# Editing a nanobody against a TY-Chap domain

The site on the TY-Chap N-terminal domain-containing protein from Micrococcales posed a mixed chemical problem. Its strands and loops placed aliphatic side chains and prolines among tyrosines and acidic groups, so a binder had to cover nonpolar surface while leaving polar atoms with partners or access to water.

Target sequence: MTDPWGATRVELERRLRSLLTGQALVLSEPDSEASASPRGFFARRGRRPVPVRYVQFLRLEDALVVECVSDAYWPSMATEQKAELVAAGWHEPNTLREYPTENLVRSFDLEAAPDAAVAAVRALITLGCDPGSRWTWAEIVD

Starting nanobody: QVQLQESGGGLVQPGGSLRLSCAASGTNLGKFITGWYRQAPGKERELVASINYFGGTKYAESVEGRFTISRDNVKNTLYLQMNSLKPEDTAMYYCRDSFSTSWGQGTQVTVSS

Predicted complex (target, then binder):
């Protein structure tokens, strides 16, 4: 049976293994602002980012920290989606004392890059993401 | 070594404005959620405003509509524009990214009533 997230998971694992200390990786849905309908002639357009679903990773000296977007930044998140993430081991925002964040967060040992990739893919599935989306991959280096 | 340096605090009258700055070195502020926190004497530190990688923002209920967080990725600097200041905004203000487990010295904001 074909795993529709398999290619994404393998690519995540590959990129996580190549991160250096202090570097980050962001995997996000495409920016939907480019596809937004035109506003009316009189609209006052503030620069409000469109909420996107995403996961991000930070390589620390001895850990990989993984964040999953929360209802703070993706308000469409259902209560049951958040509960499912927590049941899967994600810490609620600001409850992991050593890594306070407004996102959901997990920490993995460096050698556990495959587990981090699996956790991230499962989070995207829980959020209802489509593996066929044109996912954006951004590596943030210093 | 990650270093965050807060500045821009001061003494201001109620209704006044201040702009806080947080200059970062040793890290790229755009990597993670970064934000401003504050602590009044005898109180717990609380989130004031945060901004994520995509520019999405969250504000404490008590400051929404009055404070604006922003980030300049070229200058690697986080800002907090504070308008319509109230005595209850008096506190030490700190910037922080999600990665840092320690706090800097902060910058004092005092709103005299």
């Amino acid at each position: 049976m074909t795993d529709p997230w398999g290619a994404t998971r393998v690519e995540l694992e590959r990129r996580l293994r190549s991160l250096l200390t202090g570097q980050a990786l962001v995997l996000s849905e495409p920016d939907s602002e480019a596809s937004a309908s035109p506003r009316g002639f009189f609209a006052r357009r503030g620069r409000r980012p469109v909420p996107v679903r995403y996961v991000q990773f930070l390589r620390l000296e001895d850990a990989l920290v993984v964040e999953c977007v929360s209802d703070a930044y993706w308000p469409s998140m259902a209560t049951e989606q958040k509960a499912e993430l927590v049941a899967a081991g994600w810490h609620e925002p600001n409850t992991l004392r050593e890594y306070p964040t407004e996102n959901l967060v997990r920490s993995f040992d460096l050698e556990a890059a495959p587990d981090a990739a699996v956790a991230a893919v499962r989070a995207l599935i829980t959020l209802g993401c489509d593996p066929g989306s044109r996912w954006t991959w951004a590596e943030i280096v210093d | 070594q990650v270093q965050l340096q807060e500045s821009g605090g001061g003494l201001v009258q109620p209704g006044g404005s201040l702009r806080l700055s947080c200059a970062a070195s040793g890290t790229n502020l755009g990597k993670f959620i970064t934000g401003w926190y504050r602590q009044a004497p005898g109180k717990e530190r609380e989130l004031v405003a945060s901004i994520n990688y995509f520019g999405g923002t969250k504000y404490a209920e008590s400051v929404e509509g009055r404070f604006t967080i922003s980030r300049d990725n070229v200058k690697n600097t986080l800002y907090l524009q504070m308008n319509s200041l109230k005595p209850e905004d008096t506190a030490m203000y700190y910037c922080r990214d999600s990665f840092s487990t320690s706090w800097g010295q902060g910058t004092q904001v005092t709103v005299s009533s």

All structures and binding outcomes here were predicted by computation, not measured. Numbering is sequential along each chain, rather than by an antibody scheme. Each step edited the parent, the best design up to that point.

## Step 1: F54→Q + S98→V

With F54→Q + S98→V, predicted engagement with the target faded. In the parent, CDR2 F54 lay against target V26, S28, V52 and Y54, while CDR3 S98 touched target Y99 and hydrogen-bonded to the target P100 backbone. The variant could not be placed reliably. Loss of either the ring or the hydroxyl may have been responsible.

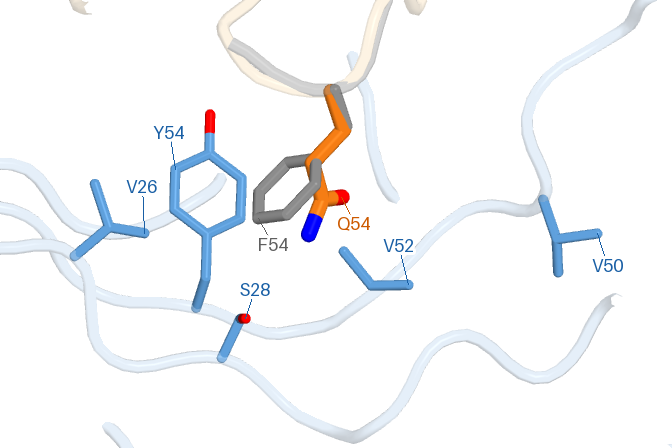
F54→Q overlaid on the parent's pose near target V26, S28, V52 and Y54, with the old side chain gray, the new one orange and target residues blue. Here and below, any dashes link polar atoms that lie close in one sampled model; the text counts only contacts that most of the models share.

## Step 2: N52→V + F99→D

The pair N52→V + F99→D underperformed the parent in the prediction. CDR2 N52 had rested on target Y73, and CDR3 F99 on target L58 and L60. No dependable pose emerged. A carboxylate beside two leucines was plausibly costly, though its effect was not isolated.

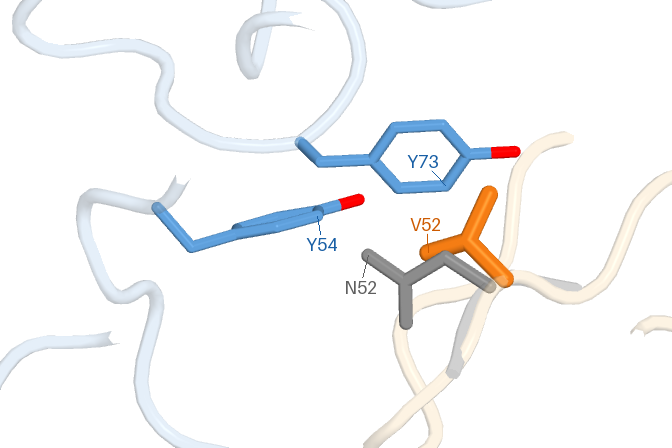
N52→V overlaid on the parent's pose beside target Y54 and Y73.

## Step 3: T27→S + S50→W

Adding T27→S + S50→W was expected to weaken binding. CDR1 T27 had made no lasting contact, whereas CDR2 S50 had hydrogen-bonded to target Y73. The new geometry was uncertain, but exchanging that small hydroxyl for a bulky indole seemed the likelier cause.

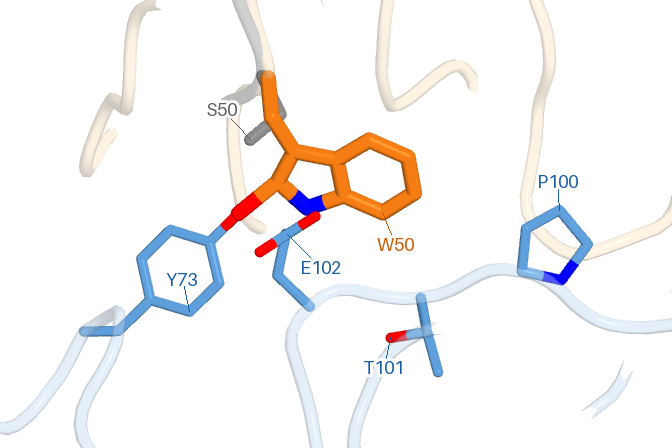
S50→W with target Y73, P100, T101 and E102.

## Step 4: F32→A

Introduced alone, F32→A was a predicted setback for binding. This CDR1 ring had leaned on target L58, and the alanine variant found no convincing placement. A methyl group probably offered too little to the leucine or to the support of its own loop.

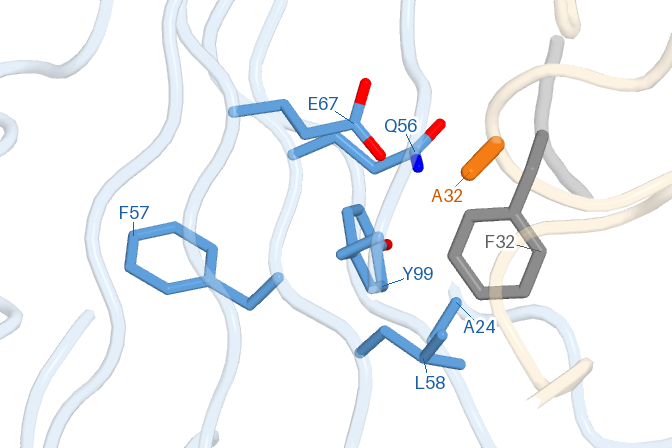
F32→A near target A24, Q56 and L58.

## Step 5: F54→M + S98→M

The computed verdict on F54→M + S98→M was detrimental. Flexible thioethers replaced both the ring beside target V26, S28, V52 and Y54 and the serine bonded to the target P100 backbone. Their contacts were unresolved; methionine may have mimicked neither the flat shape nor the short polar reach.

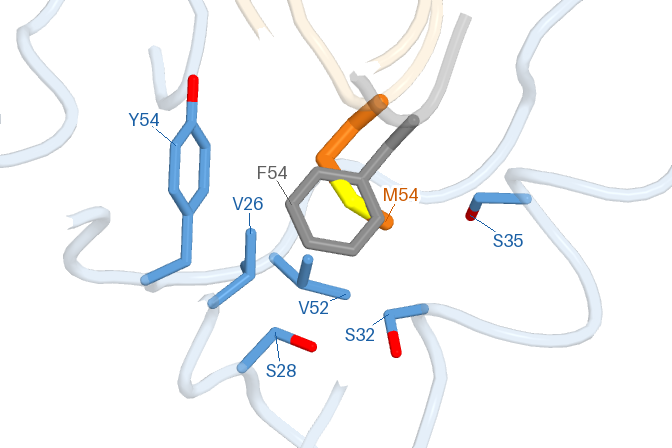
F54→M among target V26, S28, V52 and Y54.

## Step 6: G55→I + F99→L

Applied to the parent, G55→I + F99→L was predicted to harm binding. CDR2 G55 had only grazed target P49, while binder F99 had covered target L58 and L60. With no trustworthy pose, two explanations stayed open: isoleucine restricted the loop, or leucine covered the patch less well than a ring.

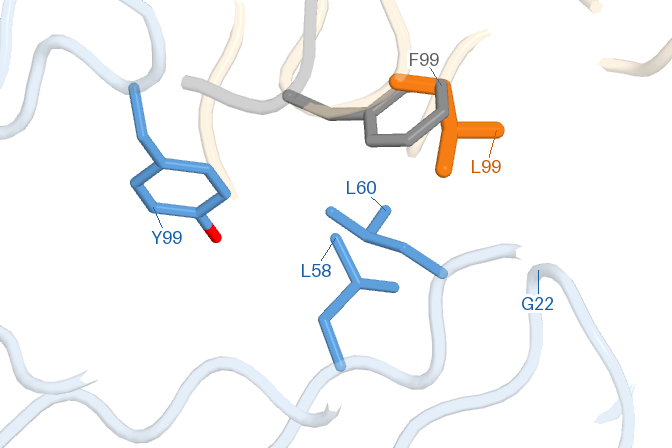
F99→L near target G22, L58 and L60.

## Step 7: N52→F + S98→T

Modelled engagement declined with N52→F + S98→T. Binder N52 had met target Y73, and binder S98 target Y99 and P100, but their replacements could not be located with confidence. Threonine retained a hydroxyl, so its extra methyl or the much larger phenylalanine may have caused crowding.

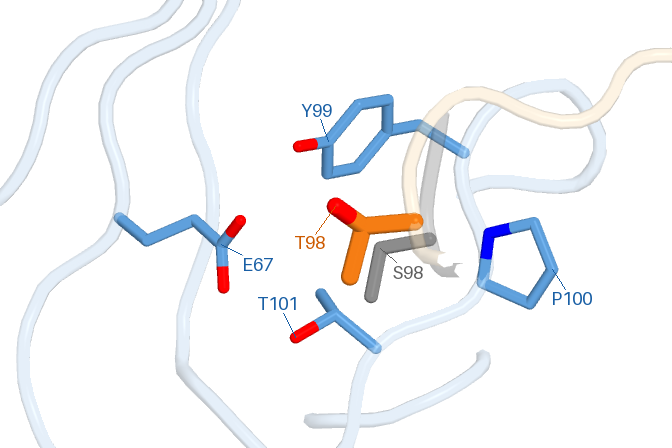
S98→T overlaid on the parent's pose near target Y99, P100 and T101.

## Step 8: N52→L

The single edit N52→L fell short of the parent in the prediction. The asparagine had sat against target Y73; the leucine variant gave no reliable complex. Since the side chains are similar in size, the result suggested that the amide's polarity mattered.

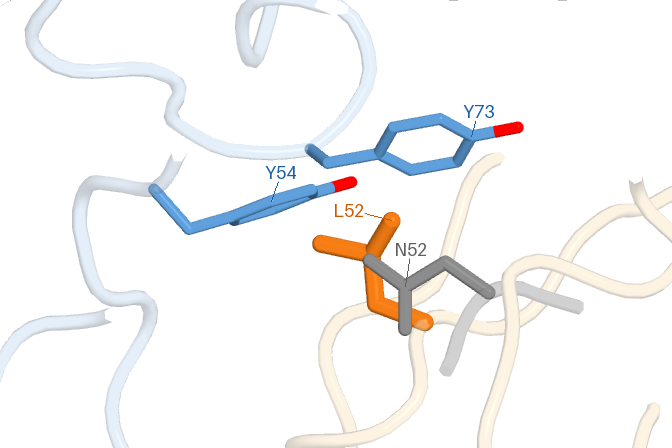
N52→L beside target Y54 and Y73.

## Step 9: I33→Y + S50→T

Adding I33→Y + S50→T made predicted binding weaker. CDR1 I33 had contacted target Y73 and N103, and binder S50 had bonded to that same tyrosine. Enlarging both may have overfilled the space around it, although the pose was too uncertain to tell.

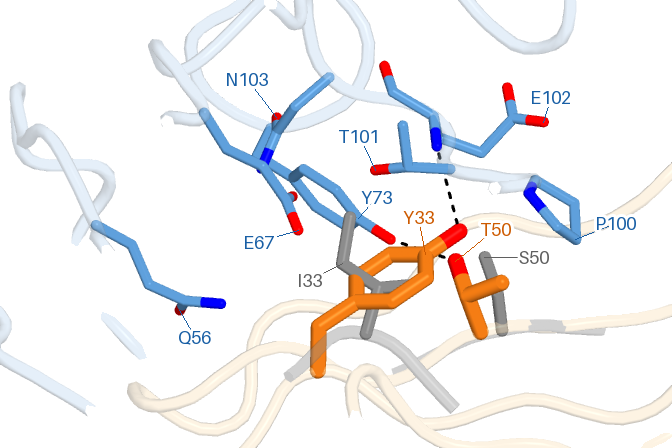
I33→Y + S50→T near target Y73, E102 and N103.

## Step 10: F54→W

On its own, F54→W was a setback for modelled binding. The phenyl ring had fitted among target V26, S28, V52 and Y54, whereas the variant lacked a credible pose. Aromatic character apparently did not suffice, perhaps because the indole was too large. The starting design remained the parent.

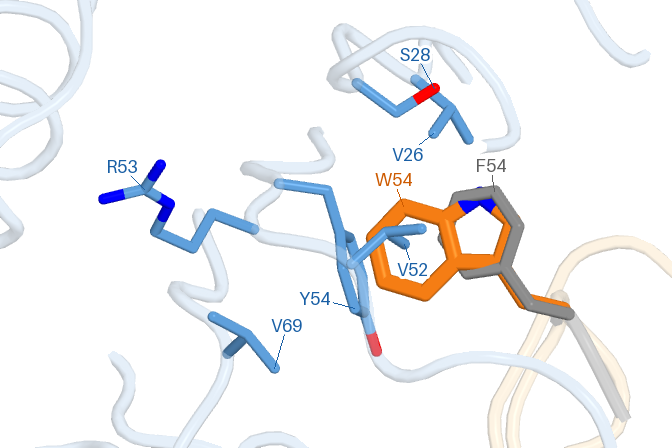
F54→W overlaid on the parent's pose among target V26, S28, V52 and Y54.

## Step 11: I33→H

The computed verdict on I33→H was strongly beneficial, and this variant became the parent. Isoleucine had touched target Y73 and N103; histidine kept only Y73. Elsewhere, binder F99 reached target G22 and binder W103 reached target P100, while binder K31 lost its hydrogen bond to the G22 backbone and its salt bridge to target D142. A compact polar ring may have suited these polar surroundings, but the contacts did not explain so large a gain.

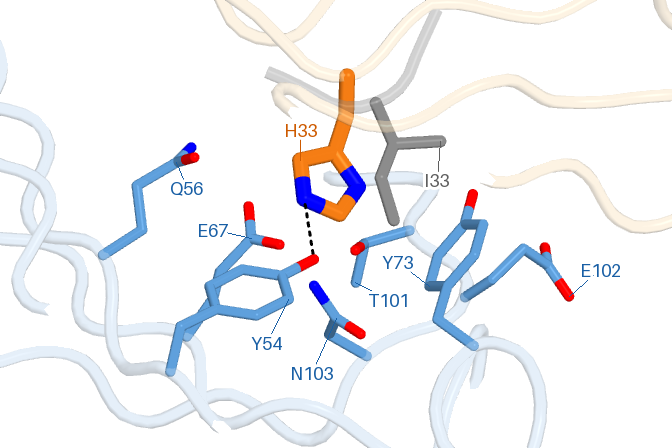
I33→H with target E67, Y73, T101, E102 and N103.

## Step 12: S50→F + F99→E

Applied to the new parent, S50→F + F99→E was predicted to be severely detrimental. Binder position 50 exchanged its hydrogen bond to target Y73 for packing against target E102. Binder F99 had covered target G22, L58 and L60, but glutamate merely brushed the first two.

Binder W103 also left target P100. New hydrogen bonds from binder K31 to the target G22 backbone and from binder H33 to target E67 did not compensate. The lost Y73 bond and the uncovered leucines could both have contributed.

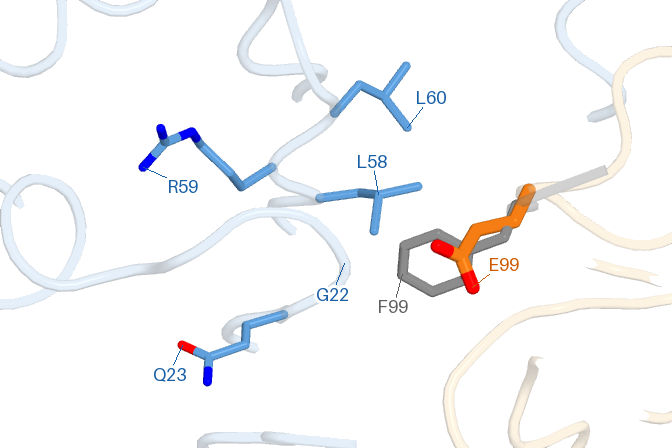
F99→E near target G22, L58 and L60.

## Step 13: F54→H + F99→Y

Predicted engagement intensified with F54→H + F99→Y, and both edits were carried forward. Binder H54 gave up target V26, kept S28, V52 and Y54, and added a hydrogen bond to S28. Binder Y99 preserved the packing on target G22, L58 and L60, and CDR2 K58 gained a salt bridge to target E102. Keeping single flat rings while adding polar groups may have helped, but neither edit could be credited separately.

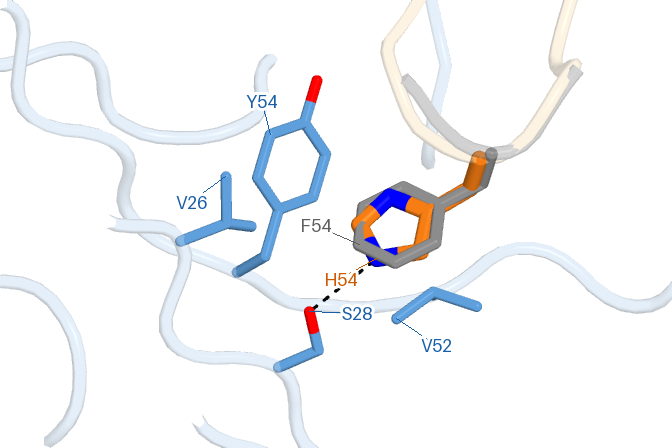
F54→H among target V26, S28, V52 and Y54.

## Step 14: N52→Y

The edit N52→Y underperformed the parent by a wide predicted margin and was dropped. By now, binder N52 hydrogen-bonded to target Y54 and nestled against both that tyrosine and target Y73. The variant could not be positioned reliably. A phenol probably could not reproduce the short amide's bond in that space.

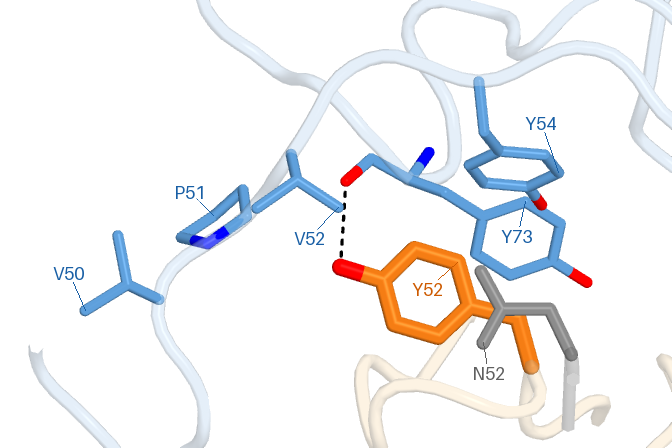
N52→Y near target V52, Y54 and Y73.

## Step 15: F32→T + G56→I

Adding F32→T + G56→I was expected to tighten binding, and the pair joined the parent. Binder F32 had by then touched target A24, L58 and I140; threonine retained only L58. In CDR2, G56 had scarcely reached target Y73, whereas isoleucine packed against it and target P49, V50 and P51.

Binder K31 recovered its bond to the target G22 backbone, while binder R96 lost one to the target E98 backbone. The added nonpolar packing plausibly outweighed the smaller footprint at position 32, though neither edit was tested alone.

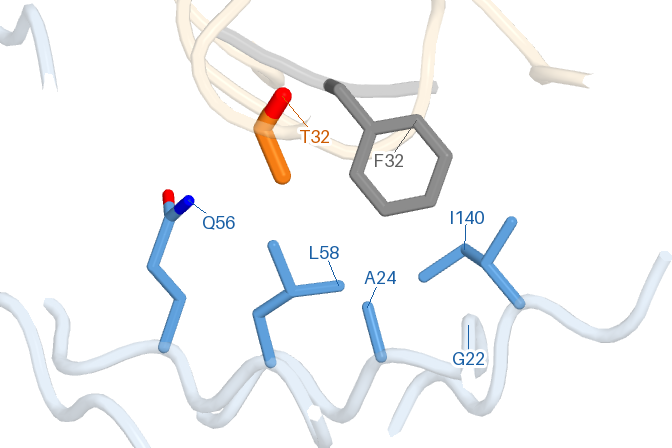
F32→T near target G22, A24, L58 and I140.

## Step 16: K31→L

Introduced into CDR1, K31→L was a predicted setback and was not kept. Leucine maintained lysine's contact with target I140 but lost the hydrogen bond to the target G22 backbone. Binder T32 also left target L58, and binder S98 lost its bond to the target P100 backbone, suggesting that lysine helped seat both loops in this parent.

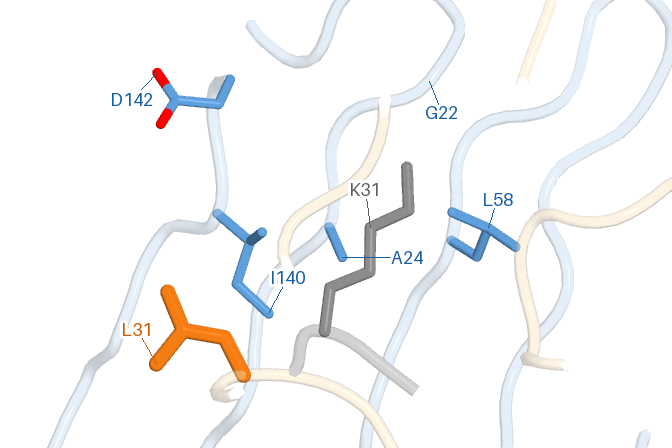
K31→L near target G22, I140 and D142.

## The resulting design and the target's preferences

The best design came from step 15 and carried F32→T + I33→H + F54→H + G56→I + F99→Y. It was predicted to bind far better than the start, with a confidently modelled interface.

Final nanobody: QVQLQESGGGLVQPGGSLRLSCAASGTNLGKTHTGWYRQAPGKERELVASINYHGITKYAESVEGRFTISRDNVKNTLYLQMNSLKPEDTAMYYCRDSYSTSWGQGTQVTVSS

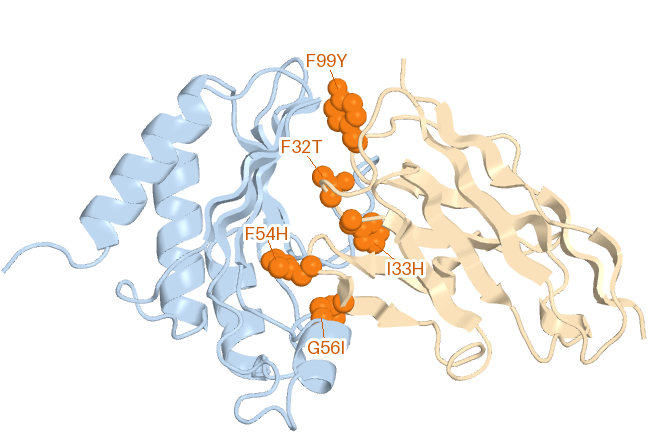
The final complex, with the target pale blue, the binder pale orange and side chains differing from the start as orange spheres.

Around target Y73, the predictions favored compact polar side chains. Binder H33, the only gain traced to a single edit, ended up hydrogen-bonded to Y73 and packed against target T101 and E102. Binder S50 also bonded to Y73, and binder N52 to target Y54.

For packing, they favored single rings: histidine at binder position 54 beside target S28, V52 and Y54, and tyrosine at binder position 99 over target L58 and L60. Isoleucine at binder position 56, accepted together with threonine at 32, covered the target's P49–P51 loop. Binder K31 and S98 supplied hydrogen bonds to the target backbone, and binder K58 a positive charge for target E102.

The predictions disfavored leucine at binder position 31, alanine at 32, leucine or tyrosine at 52, and tryptophan at 54. Less conclusively, because those edits came in pairs, they also argued against acids at 99 and side chains larger than serine at 50 or 98.